Notes on nanobody mutants against chloramphenicol phosphotransferase

The target is chloramphenicol phosphotransferase from unclassified candidate division Zixibacteria, possibly one domain of the full protein: MKSGKIIFINGVSSSGKSLLAIELQKRLTEDFFHIQLDDFIEMMPRTDDLEMFMRMVSGMNRSIAVMAEEQNNLIVDHVVIDKTWMDQCLELLGGRYVLFVGLHCPLEELERRERKRDSRRRGFARAQIENIHKGKIYDIELDTHVLGVEQCAEQMLDFYLNSFPTAFEKMRAAAGLTH

The starting nanobody, with residues numbered sequentially along the chain: QVQLQESGGGLVQAGGSLRLSCAASGGTSYIQMMAWFRQAPGKAREFAAGISKDGSSTDYEDSVKGRFTISRDNAKNTMYLQMNSLKPEDTAVYYCAAITIMGLVQSSGSDYGIYWGKGTQVTVSS

A model of the two together, with the target as the first chain:
């Protein structure tokens, strides 16, 4: 049985990933589920249990693999800032169709969006940016502030229809997972 | 869970200096950044300074830039704010905040994963 295709969007929380995922869903002729970190966070009980949070993210990453094994096509909307999360995804999703997309936004614009939402969260985007793209190889890198969501979705669709993703296998090779 | 204890506040003459400390305990390995906020009487709580987990990245509100220095000692899980050239407008309750990986990755205005101290009063007399 053929595994579902995965379009994996990685970017900071305020970079427009969710809007981009929705726009891409409209343009794809195949049906894609939208799996997002925010939905898993909202399922959590109200708690300050940080170990439960880490187990939840691990469960999300495993769920991506399970959903794809059931022949579901997925758009994954994630904030992969922890190395153990990236390592887990590389292990679980290796050998599958994974289009890995880096979603960028200028720091100044991210900080503007932060202050507009909640001034108590100043500095969060800066802290995320330091690690979120570090060490990652993408098939596509996009910026929703520069291009807008619709043009980003068009470029993702063009790659999906016309190219084969290699980023995950390159990262697996660099980490020694394919040897 | 993260617990925060501020110290070092007090009364000082304009032009003087104070050093604030914030000791963190519980779940400290999950802390991704720490920050100082301040709240002057009748005003909203505002960001003053922030520092990343490894101390390599700092951020300052414009009104304190050049006068305040944020630092941390990871062996002691303690953050510091050195406040020099203090002005009467720096009078506020200063709050320590610790932002864990849970708080950092959320896109909503949720309080999850953000921890606050009880605050320490700084009063700068003219």
């Amino acid at each position: 049985m053929k595994s579902g295709k995965i379009i994996f969007i990685n970017g900071v929380s305020s970079s427009g990933k969710s809007l981009l995922a929705i726009e891409l869903q409209k343009r794809l002729t195949e049906d894609f589920f939208h799996i997002q970190l925010d939905d898993f966070i909202e399922m959590m009980p109200r708690t300050d249990d940080l170990e439960m949070f880490m187990r939840m993210v691990s469960g999300m990453n495993r769920s991506i693999a399970v959903m794809a094994e059931e022949q579901n096509n997925l758009i994954v909307d994630h904030v992969v800032i922890d190395k153990t999360w990236m390592d887990q995804c590389l292990e679980l999703l290796g050998g599958r169709y994974v289009l890995f997309v880096g979603l960028h936004c200028p720091l100044e614009e991210l900080e503007r969006r932060e202050r507009k939402r909640d001034s108590r969260r100043r500095g969060f985007a800066r802290a995320q940016i330091e690690n979120i793209h570090k060490g990652k190889i993408y098939d596509i890198e996009l910026d929703t502030h520069v291009l807008g969501v619709e043009q980003c979705a068009e470029q993702m669709l063009d790659f999906y229809l016309n190219s084969f993703p290699t980023a995950f296998e390159k990262m697996r090779a660099a980490a020694g997972l394919t040897h | 869970q993260v617990q925060l204890q501020e110290s070092g506040g007090g009364l000082v003459q304009a032009g003087g200096s104070l050093r604030l400390s914030c000791a963190a305990s519980g779940g400290t390995s999950y802390i991704q950044m720490m920050a100082w906020f301040r709240q002057a009487p009748g005003k909203a709580r505002e960001f003053a300074a922030g520092i990343s987990k490894d101390g390599s990245s700092t951020d300052y509100e414009d009104s304190v830039k050049g006068r305040f220095t944020i630092s941390r000692d990871n062996a002691k899980n303690t953050m510091y704010l050195q406040m020099n050239s203090l002005k009467p407008e720096d009078t506020a309750v200063y709050y320590c905040a610790a932002i864990t990986i849970m708080g950092l990755v959320q896109s909503s205005g949720s309080d999850y994963g953000i921890y606050w101290g009880k605050g320490t009063q700084v009063t700068v007399s003219s």

Both the structures and the outcomes below are computed, with each binding call resting on interface scores from predicted complexes, and nothing here was measured.

The first mutant carried Tyr30Glu in CDR1 with Ile99Val and Leu104Pro in CDR3. Tyr30 had rested against the target's Leu50, Glu51 and Met54, and Ile99 against Phe124. Leu104 had covered Ile81, Phe124, Ala127 and Gln128, with a backbone hydrogen bond to Gln128. Together the substitutions were predicted to be strongly damaging, and the starting design remained the current lead. The model no longer placed the binder dependably, so no new contacts can be read. A likely contributor is proline, which has no backbone N-H to offer in a hydrogen bond.

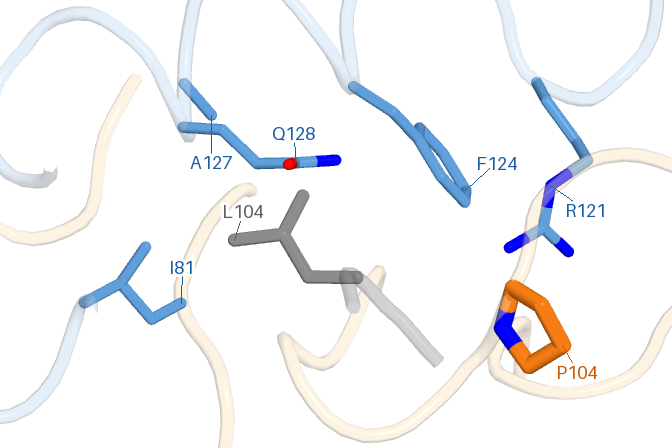
Leu104Pro laid onto the earlier design's pose, with the old side chain in gray, the new one in orange and target residues Ile81, Arg121, Phe124, Ala127 and Gln128 in blue. Throughout, dashed lines are the polar contacts of just the one model drawn; only those that persist from model to model count as bonds in the text.

Next came Tyr30Phe, Asp59Met in CDR2 and Tyr112His in CDR3. In the current lead, Asp59 formed a salt bridge with the target's Arg122, and Tyr112 lay against Arg46. This set was predicted to be tolerated, with no clear change, and was not carried forward. Phe30 kept all of tyrosine's neighbors, Met59 lay against Glu111 and Arg122, and the His112 side chain hydrogen-bonded to the backbone of Thr47. Phenylalanine keeps the aromatic ring, which probably explains why the contacts at position 30 survived.

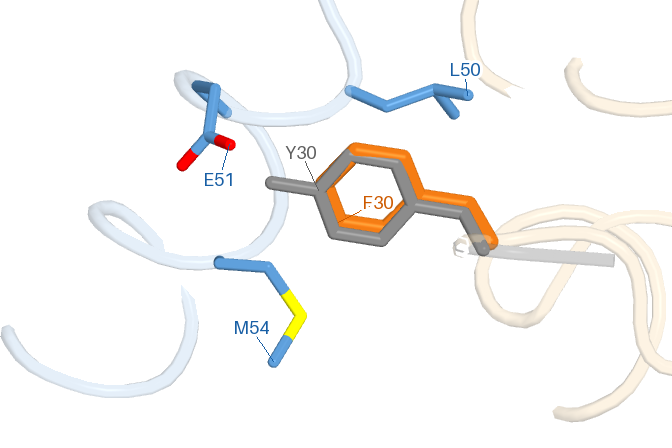
Tyr30Phe beside the target's Leu50, Glu51 and Met54.

Three CDR3 substitutions followed: Thr100Pro, Gly103Phe and Ile114Phe. Thr100 had touched the target's Leu50, Gly103 had made a backbone hydrogen bond to Arg121, and Ile114 had sat against Phe124. The mutant was predicted to be damaging, so the current lead stood. Pro100 and Phe114 kept their partners, while Phe103 moved onto Phe124 and gave up the bond to Arg121. Val105 also lost touch with Phe53 and Trp85. Bulk at the glycine position may have disturbed the loop, though the three changes cannot be separated.

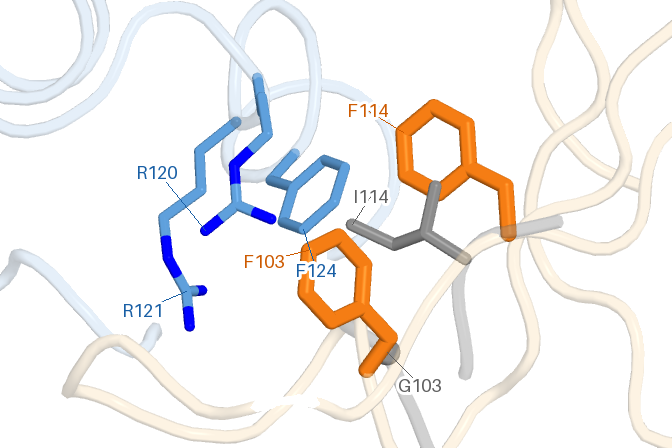
Gly103Phe and Ile114Phe near the target's Arg120, Arg121 and Phe124.

Another CDR3 set combined Asp111Phe, Tyr112Phe and Ile114Tyr. Asp111 had formed a salt bridge with the target's Arg120, Tyr112 had lain on Arg46, and Ile114 on Phe124. Again the prediction was damaging, and the current lead was kept. Phe112 reached Ile41, Met44, Thr47 and Phe53, and Tyr114 added a side-chain hydrogen bond to the backbone of Arg120. Phe111 still covered Arg120 but could not pair with its charge, a loss the new contacts apparently did not repay.

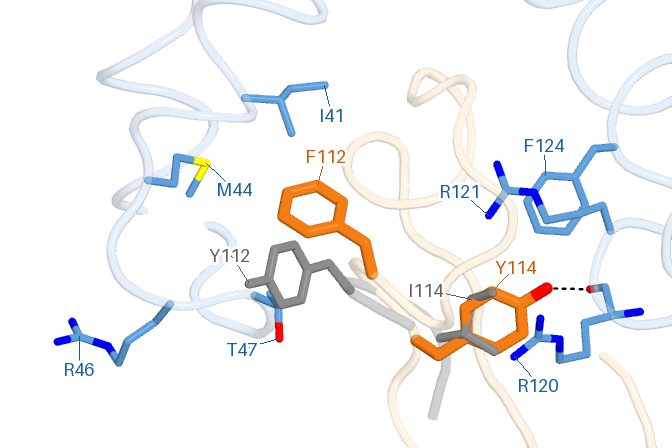
Tyr112Phe and Ile114Tyr with the target's Ile41, Met44, Arg46, Thr47, Arg120, Arg121 and Phe124.

Gln106Trp, Ser107Arg and Tyr115Leu were then tried in CDR3. Gln106 had touched the target's Ile41 and made a backbone hydrogen bond to Arg121. Ser107 had hydrogen-bonded to Asp38 and, through its backbone, to Arg117, while Tyr115 had contacted Asp48 and bonded to its backbone. The modelled effect was neutral: the set was tolerated, and the current lead did not change. Trp106 preserved both of glutamine's interactions, and Leu115 only grazed Asp48. Arg107 gained a salt bridge with Asp38, which may have offset the loss at 115.

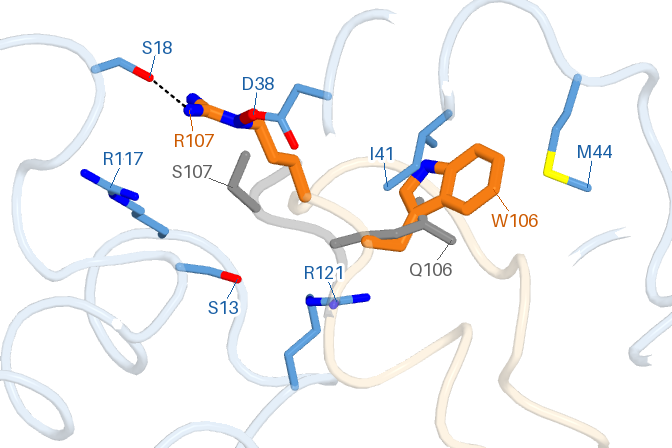
Ser107Arg and Gln106Trp near the target's Ser13, Ser18, Asp38, Ile41, Met44, Arg117 and Arg121.

A pair came next, Tyr30Gly in CDR1 and Ile101Leu in CDR3. Tyr30 had covered the target's Leu50, Glu51 and Met54, and Ile101 had sat among Phe53, Ile81, Asp82 and Trp85. The computed verdict was damaging, and neither change was adopted. Gly30 had only a glancing contact with Leu50, while Leu101 kept Phe53 and Trp85 but lost Ile81 and Asp82. Thr100 and Met102 also came away from Leu50. Removing the tyrosine side chain probably left part of this surface uncovered.

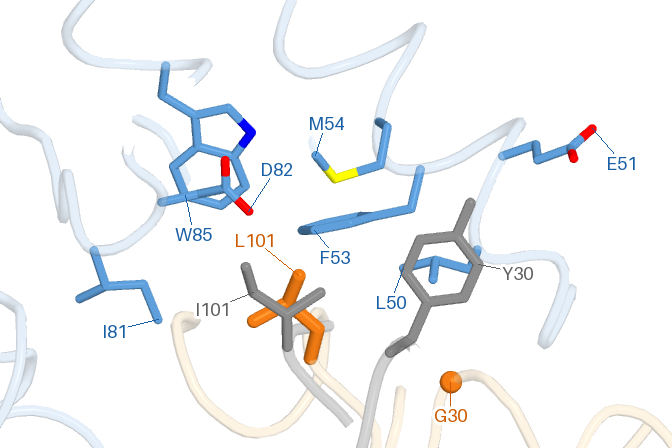
Ile101Leu and Tyr30Gly with the target's Leu50, Glu51, Phe53, Met54, Ile81, Asp82 and Trp85.

Met102Gln and Leu104His put polar groups at two greasy CDR3 positions. Met102 had lain against the target's Asp48, Leu50 and Phe53, and Leu104 against Ile81, Phe124, Ala127 and Gln128. This pair was expected to be strongly damaging, and the current lead remained. Gln102 kept only Phe53. His104 kept Ile81, Gln128 and the backbone bond to Gln128, but lost Phe124 and Ala127. Asp59's salt bridge with Arg122 vanished as well. Polar side chains probably suit these largely nonpolar surroundings poorly.

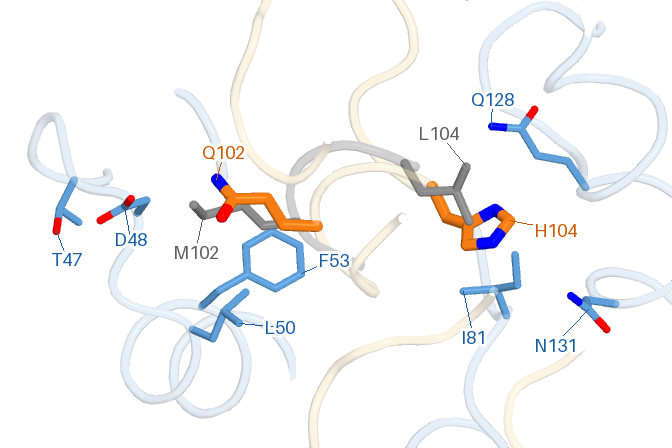
Leu104His and Met102Gln near the target's Thr47, Asp48, Leu50, Phe53, Ile81, Gln128 and Asn131.

In the next mutant, Ser57Glu in CDR2 accompanied Met102Phe and Leu104Trp in CDR3. Ser57 had hydrogen-bonded to the target's Glu130; the other two held the contacts just described for the lead. The trio was predicted to be damaging and was set aside. Glu57 formed a salt bridge with Arg126, and Phe102 touched Leu50, Phe53, Met54, Ile81 and Trp85. The whole pose shifted, however, leaving Trp104 against Ile41 instead of its former partners. Tryptophan may simply be too large for the place leucine occupied.

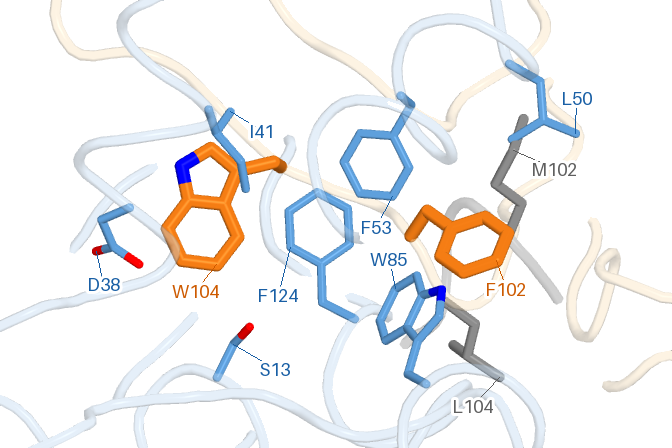
Leu104Trp and Met102Phe, with the old binder laid onto the new pose, near the target's Ser13, Asp38, Ile41, Leu50, Phe53, Trp85 and Phe124.

Tyr30Trp, Val105Tyr and Asp111Met were tested together. Val105, in CDR3, had sat among the target's Leu37, Phe53, Val79, Ile81 and Trp85, with a backbone hydrogen bond to Ser13; Tyr30 and Asp111 had their earlier roles. The model judged this set damaging, and the lead was unchanged. Trp30 lost Glu51. Tyr105 added Ile41 and a side-chain bond to the backbone of Val79, but the bond to Ser13 disappeared. Met111 merely brushed Asp48 and Arg120; as an uncharged residue, it could not replace the aspartate's salt bridge.

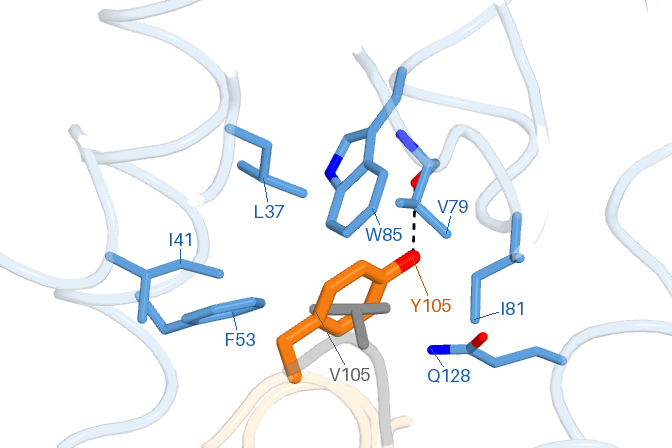
Val105Tyr among the target's Leu37, Ile41, Phe53, Val79, Ile81, Trp85 and Gln128.

The following mutant joined Gln32Met and Met33Trp in CDR1 with Tyr112Arg in CDR3. Gln32 had no steady target contact, Met33 had lain on Gly123 and Phe124, and Tyr112 on Arg46. These substitutions were predicted to be advantageous, and all three were carried into a new current lead. Met32 lightly touched the target's Ala127 and Asn131, Trp33 covered Gly123, Arg126 and Ala127, and Arg112's side chain hydrogen-bonded to the backbones of Ile41 and Pro45. Tryptophan's broad surface plausibly helped, but the trio was not dissected.

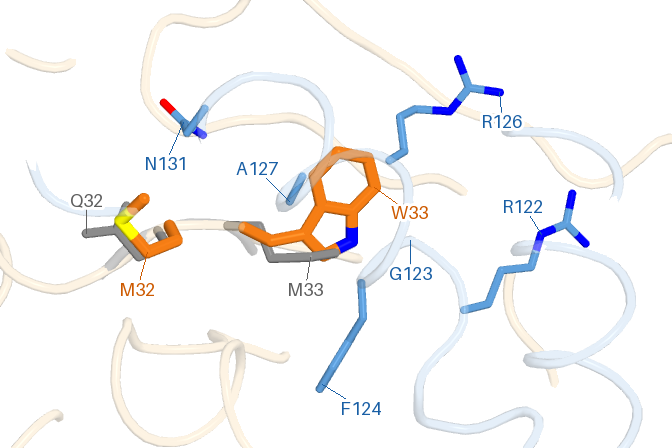
Met33Trp and Gln32Met beside the target's Arg122, Gly123, Phe124, Arg126, Ala127 and Asn131.

On this lead, Tyr30Phe was combined with Thr58His in CDR2 and Ile101Asp in CDR3. Tyr30 now also hydrogen-bonded to the target's Glu51, Thr58 only skimmed Arg126, and Ile101 filled the space by Phe53, Ile81, Asp82 and Trp85. The combination was predicted to be damaging and was dropped. Phe30 kept its packing but not the hydrogen bond, and His58 had no steady contact. Asp101 retained only Trp85 and sat close to Asp82, where two negative charges would be expected to repel.

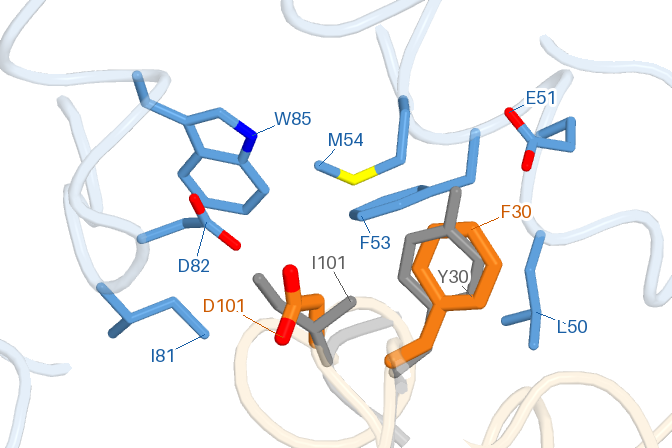
Ile101Asp and Tyr30Phe near the target's Leu50, Glu51, Phe53, Met54, Ile81, Asp82 and Trp85.

Trp33Ile, Val105Phe and Gly113Lys made up the next mutant. Trp33 covered the target's Gly123, Arg126 and Ala127, Val105 kept its nonpolar pocket and its bond to Ser13, and Gly113 sat at the edge of Asp48. A damaging effect was predicted, so the lead held. Ile33 exchanged Arg126 for Phe124, Phe105 added Ile41 but lost the Ser13 bond, and Lys113 gained a salt bridge with Asp48. The contacts do not clearly explain the result, since there were gains as well as losses.

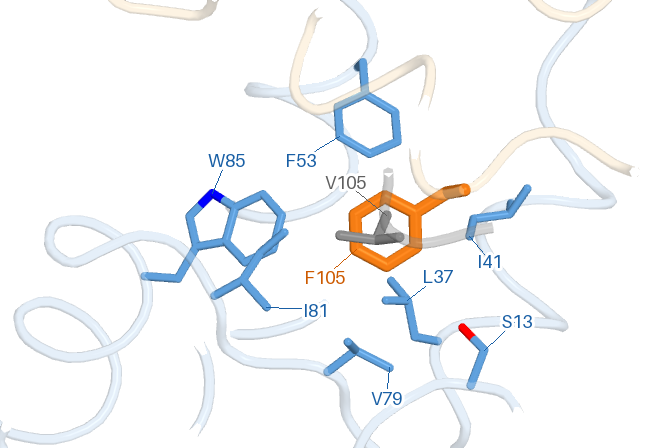
Val105Phe among the target's Ser13, Leu37, Ile41, Phe53, Val79, Ile81 and Trp85.

A pair of substitutions followed, Asp54Ser in CDR2 and Val105Leu in CDR3. Asp54 had made no steady contact, and Val105 was placed as before. This mutant was predicted to be advantageous, and both changes entered the new current lead. Ser54 formed hydrogen bonds to the target's Glu130 through both backbone and side chain. Leu105 kept Phe53, Val79, Ile81 and Trp85 while losing Leu37 and the Ser13 bond. Replacing a negative residue with a neutral polar one near Glu130 is a reasonable partial explanation.

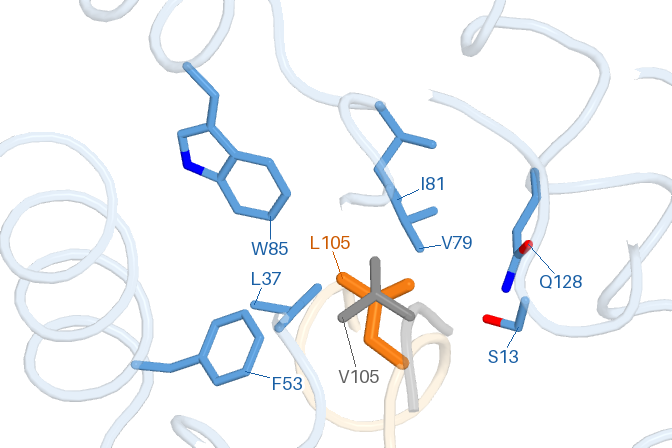
Val105Leu near the target's Ser13, Leu37, Phe53, Val79, Ile81, Trp85 and Gln128.

Three CDR3 changes, Leu104Ile, Gly109Tyr and Arg112Leu, were then made. Leu104 contacted the target's Phe124, Ala127 and Gln128 and made backbone hydrogen bonds to Arg121 and Gln128. Gly109 brushed Asp118 and Arg120, and Arg112's side chain bonded to the backbone of Pro45. The set was computed to be tolerated, leaving the current lead in place. Ile104 kept Phe124, Gln128 and the Gln128 bond, Tyr109 found no steady partner, and Leu112 lay on Arg46 and Thr47. The similar size and greasiness of isoleucine may explain the modest disturbance at 104.

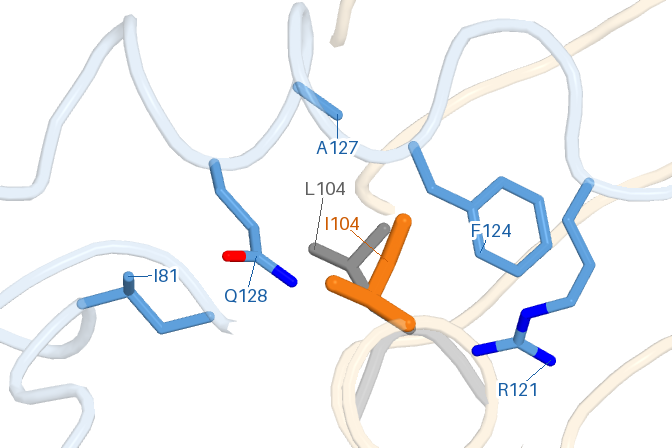
Leu104Ile beside the target's Ile81, Arg121, Phe124, Ala127 and Gln128.

Leu104Tyr, Ser107Leu and Gly113Tyr were next. Leu104 had the contacts just given, Ser107 grazed the target's Arg121, and Gly113 made a backbone hydrogen bond to Asp48. Strong damage was predicted, and nothing was carried forward. Tyr104 kept leucine's packing and added Ile81, but lost the Arg121 bond. Leu107 touched nothing steadily, and Tyr113 only skimmed Thr47 and Asp48 without the backbone bond. Elsewhere, Gln106 lost its bond to Arg121. Tyrosine's bulk at the glycine position is one possible cause among several.

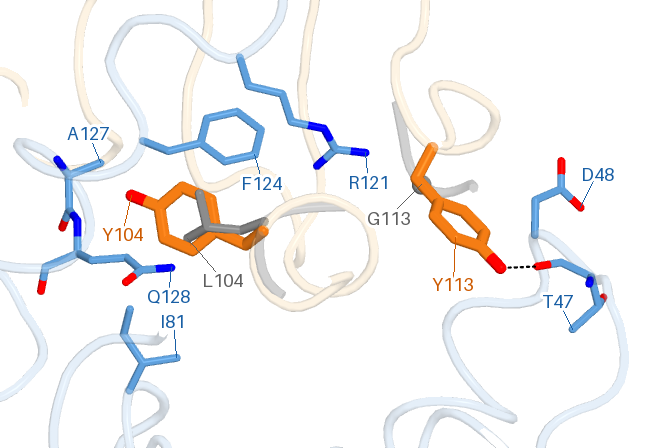
Leu104Tyr and Gly113Tyr near the target's Thr47, Asp48, Ile81, Arg121, Phe124, Ala127 and Gln128.

Asp59Thr in CDR2 was paired with Gly113Arg in CDR3. Asp59 held a salt bridge with the target's Arg122 despite lying near the like-charged Glu111, and Gly113 kept its backbone bond to Asp48. The pair was predicted to be damaging, and the lead stayed put. Thr59 lay on Arg126, with no salt bridge, while Arg113 came close to Arg121 and lost the Asp48 bond. Because Asp59Met had been tolerated in an earlier set, losing that salt bridge need not be decisive; repulsion between the two arginines may have contributed.

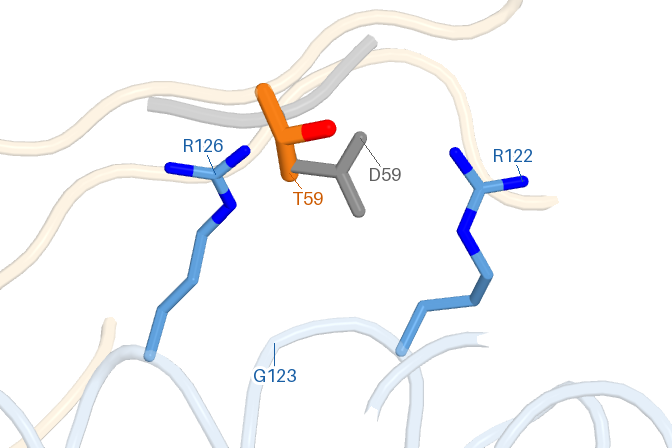
Asp59Thr near the target's Arg122, Gly123 and Arg126.

Ser52Thr and Thr58Tyr in CDR2 were joined by Ser108Gly in CDR3. Ser52 hydrogen-bonded to the target's Glu130, Thr58 made a backbone bond to Arg126, and Ser108 skimmed Arg117, Asp118 and Arg121. The trio was predicted to be advantageous and became the current lead. Thr52 kept the Glu130 bond and also packed against Arg126 and Glu130, plausibly through its extra methyl group. Tyr58 made only light contact with Arg126, Gly108 grazed Arg121, and Ser57 gained a hydrogen bond to Arg126.

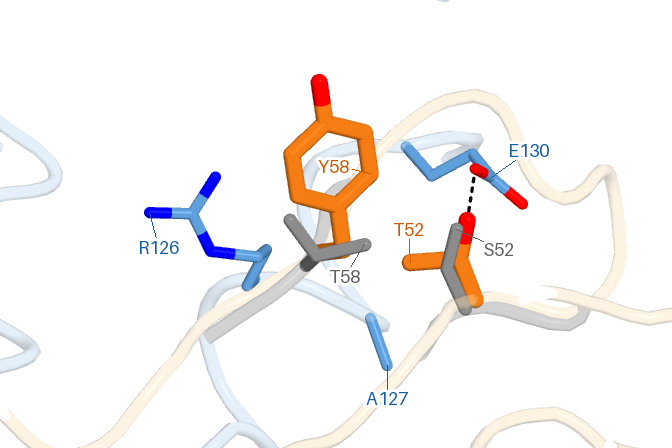
Ser52Thr and Thr58Tyr beside the target's Arg126, Ala127 and Glu130.

Finally, Leu105Ile and Ser107Trp were introduced in CDR3. Leu105 sat among the target's Phe53, Val79, Ile81 and Trp85, while Ser107 had no steady contact. The modelled outcome was damaging, and neither substitution was kept. Ile105 exchanged Val79 for Leu37, and Trp107 covered Ser13, Ser14, Phe124 and Ala125. Ile101 lost Met54, and Gly113 lost its backbone bond to Asp48. The added tryptophan contacts did not bring a better prediction, and the contact changes alone do not settle why.

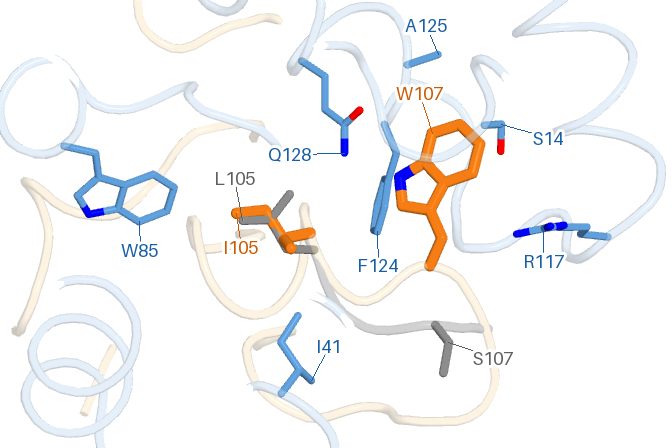
Leu105Ile and Ser107Trp near the target's Ser14, Ile41, Trp85, Arg117, Phe124, Ala125 and Gln128.

The overall best was therefore the mutant completed by Ser52Thr, Thr58Tyr and Ser108Gly, which also carried Gln32Met, Met33Trp, Asp54Ser, Val105Leu and Tyr112Arg. Its predicted advantage over the starting design was large. Its full sequence: QVQLQESGGGLVQAGGSLRLSCAASGGTSYIMWMAWFRQAPGKAREFAAGITKSGSSYDYEDSVKGRFTISRDNAKNTMYLQMNSLKPEDTAVYYCAAITIMGLLQSGGSDRGIYWGKGTQVTVSS

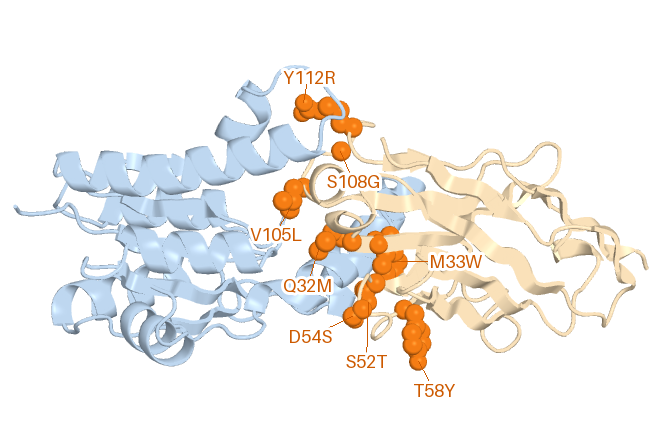
The whole final complex, with the target in pale blue, the binder in pale orange and the side chains that differ from the start as orange spheres.

The predictions favor a nonpolar CDR3 core. Positions 101 and 102 were best left as isoleucine and methionine, and 105 as leucine, facing a target surface that includes Leu50, Phe53, Ile81 and Trp85. Position 104 favored leucine, with isoleucine tolerated; proline, histidine, tryptophan and tyrosine there all appeared in damaging sets. In CDR1, an aromatic residue at 30 suits Leu50 and Met54, with tyrosine the safest choice, and tryptophan at 33 suits the surface around Gly123 and Ala127.

Around the rim, small polar residues at 52 and 54 suit Glu130, and aspartate at 111 suits Arg120. Position 112 was more forgiving: arginine came with an advantageous set, and histidine and leucine with tolerated ones. Glycine looks preferable at 103 and 113, as every larger replacement tried there fell in a damaging set. The predictions also advise against acid beside Asp82, polar groups in the greasy core, and extra bulk added merely to gain contacts. Every mutant combined substitutions, so these remain leanings for each position, not isolated effects.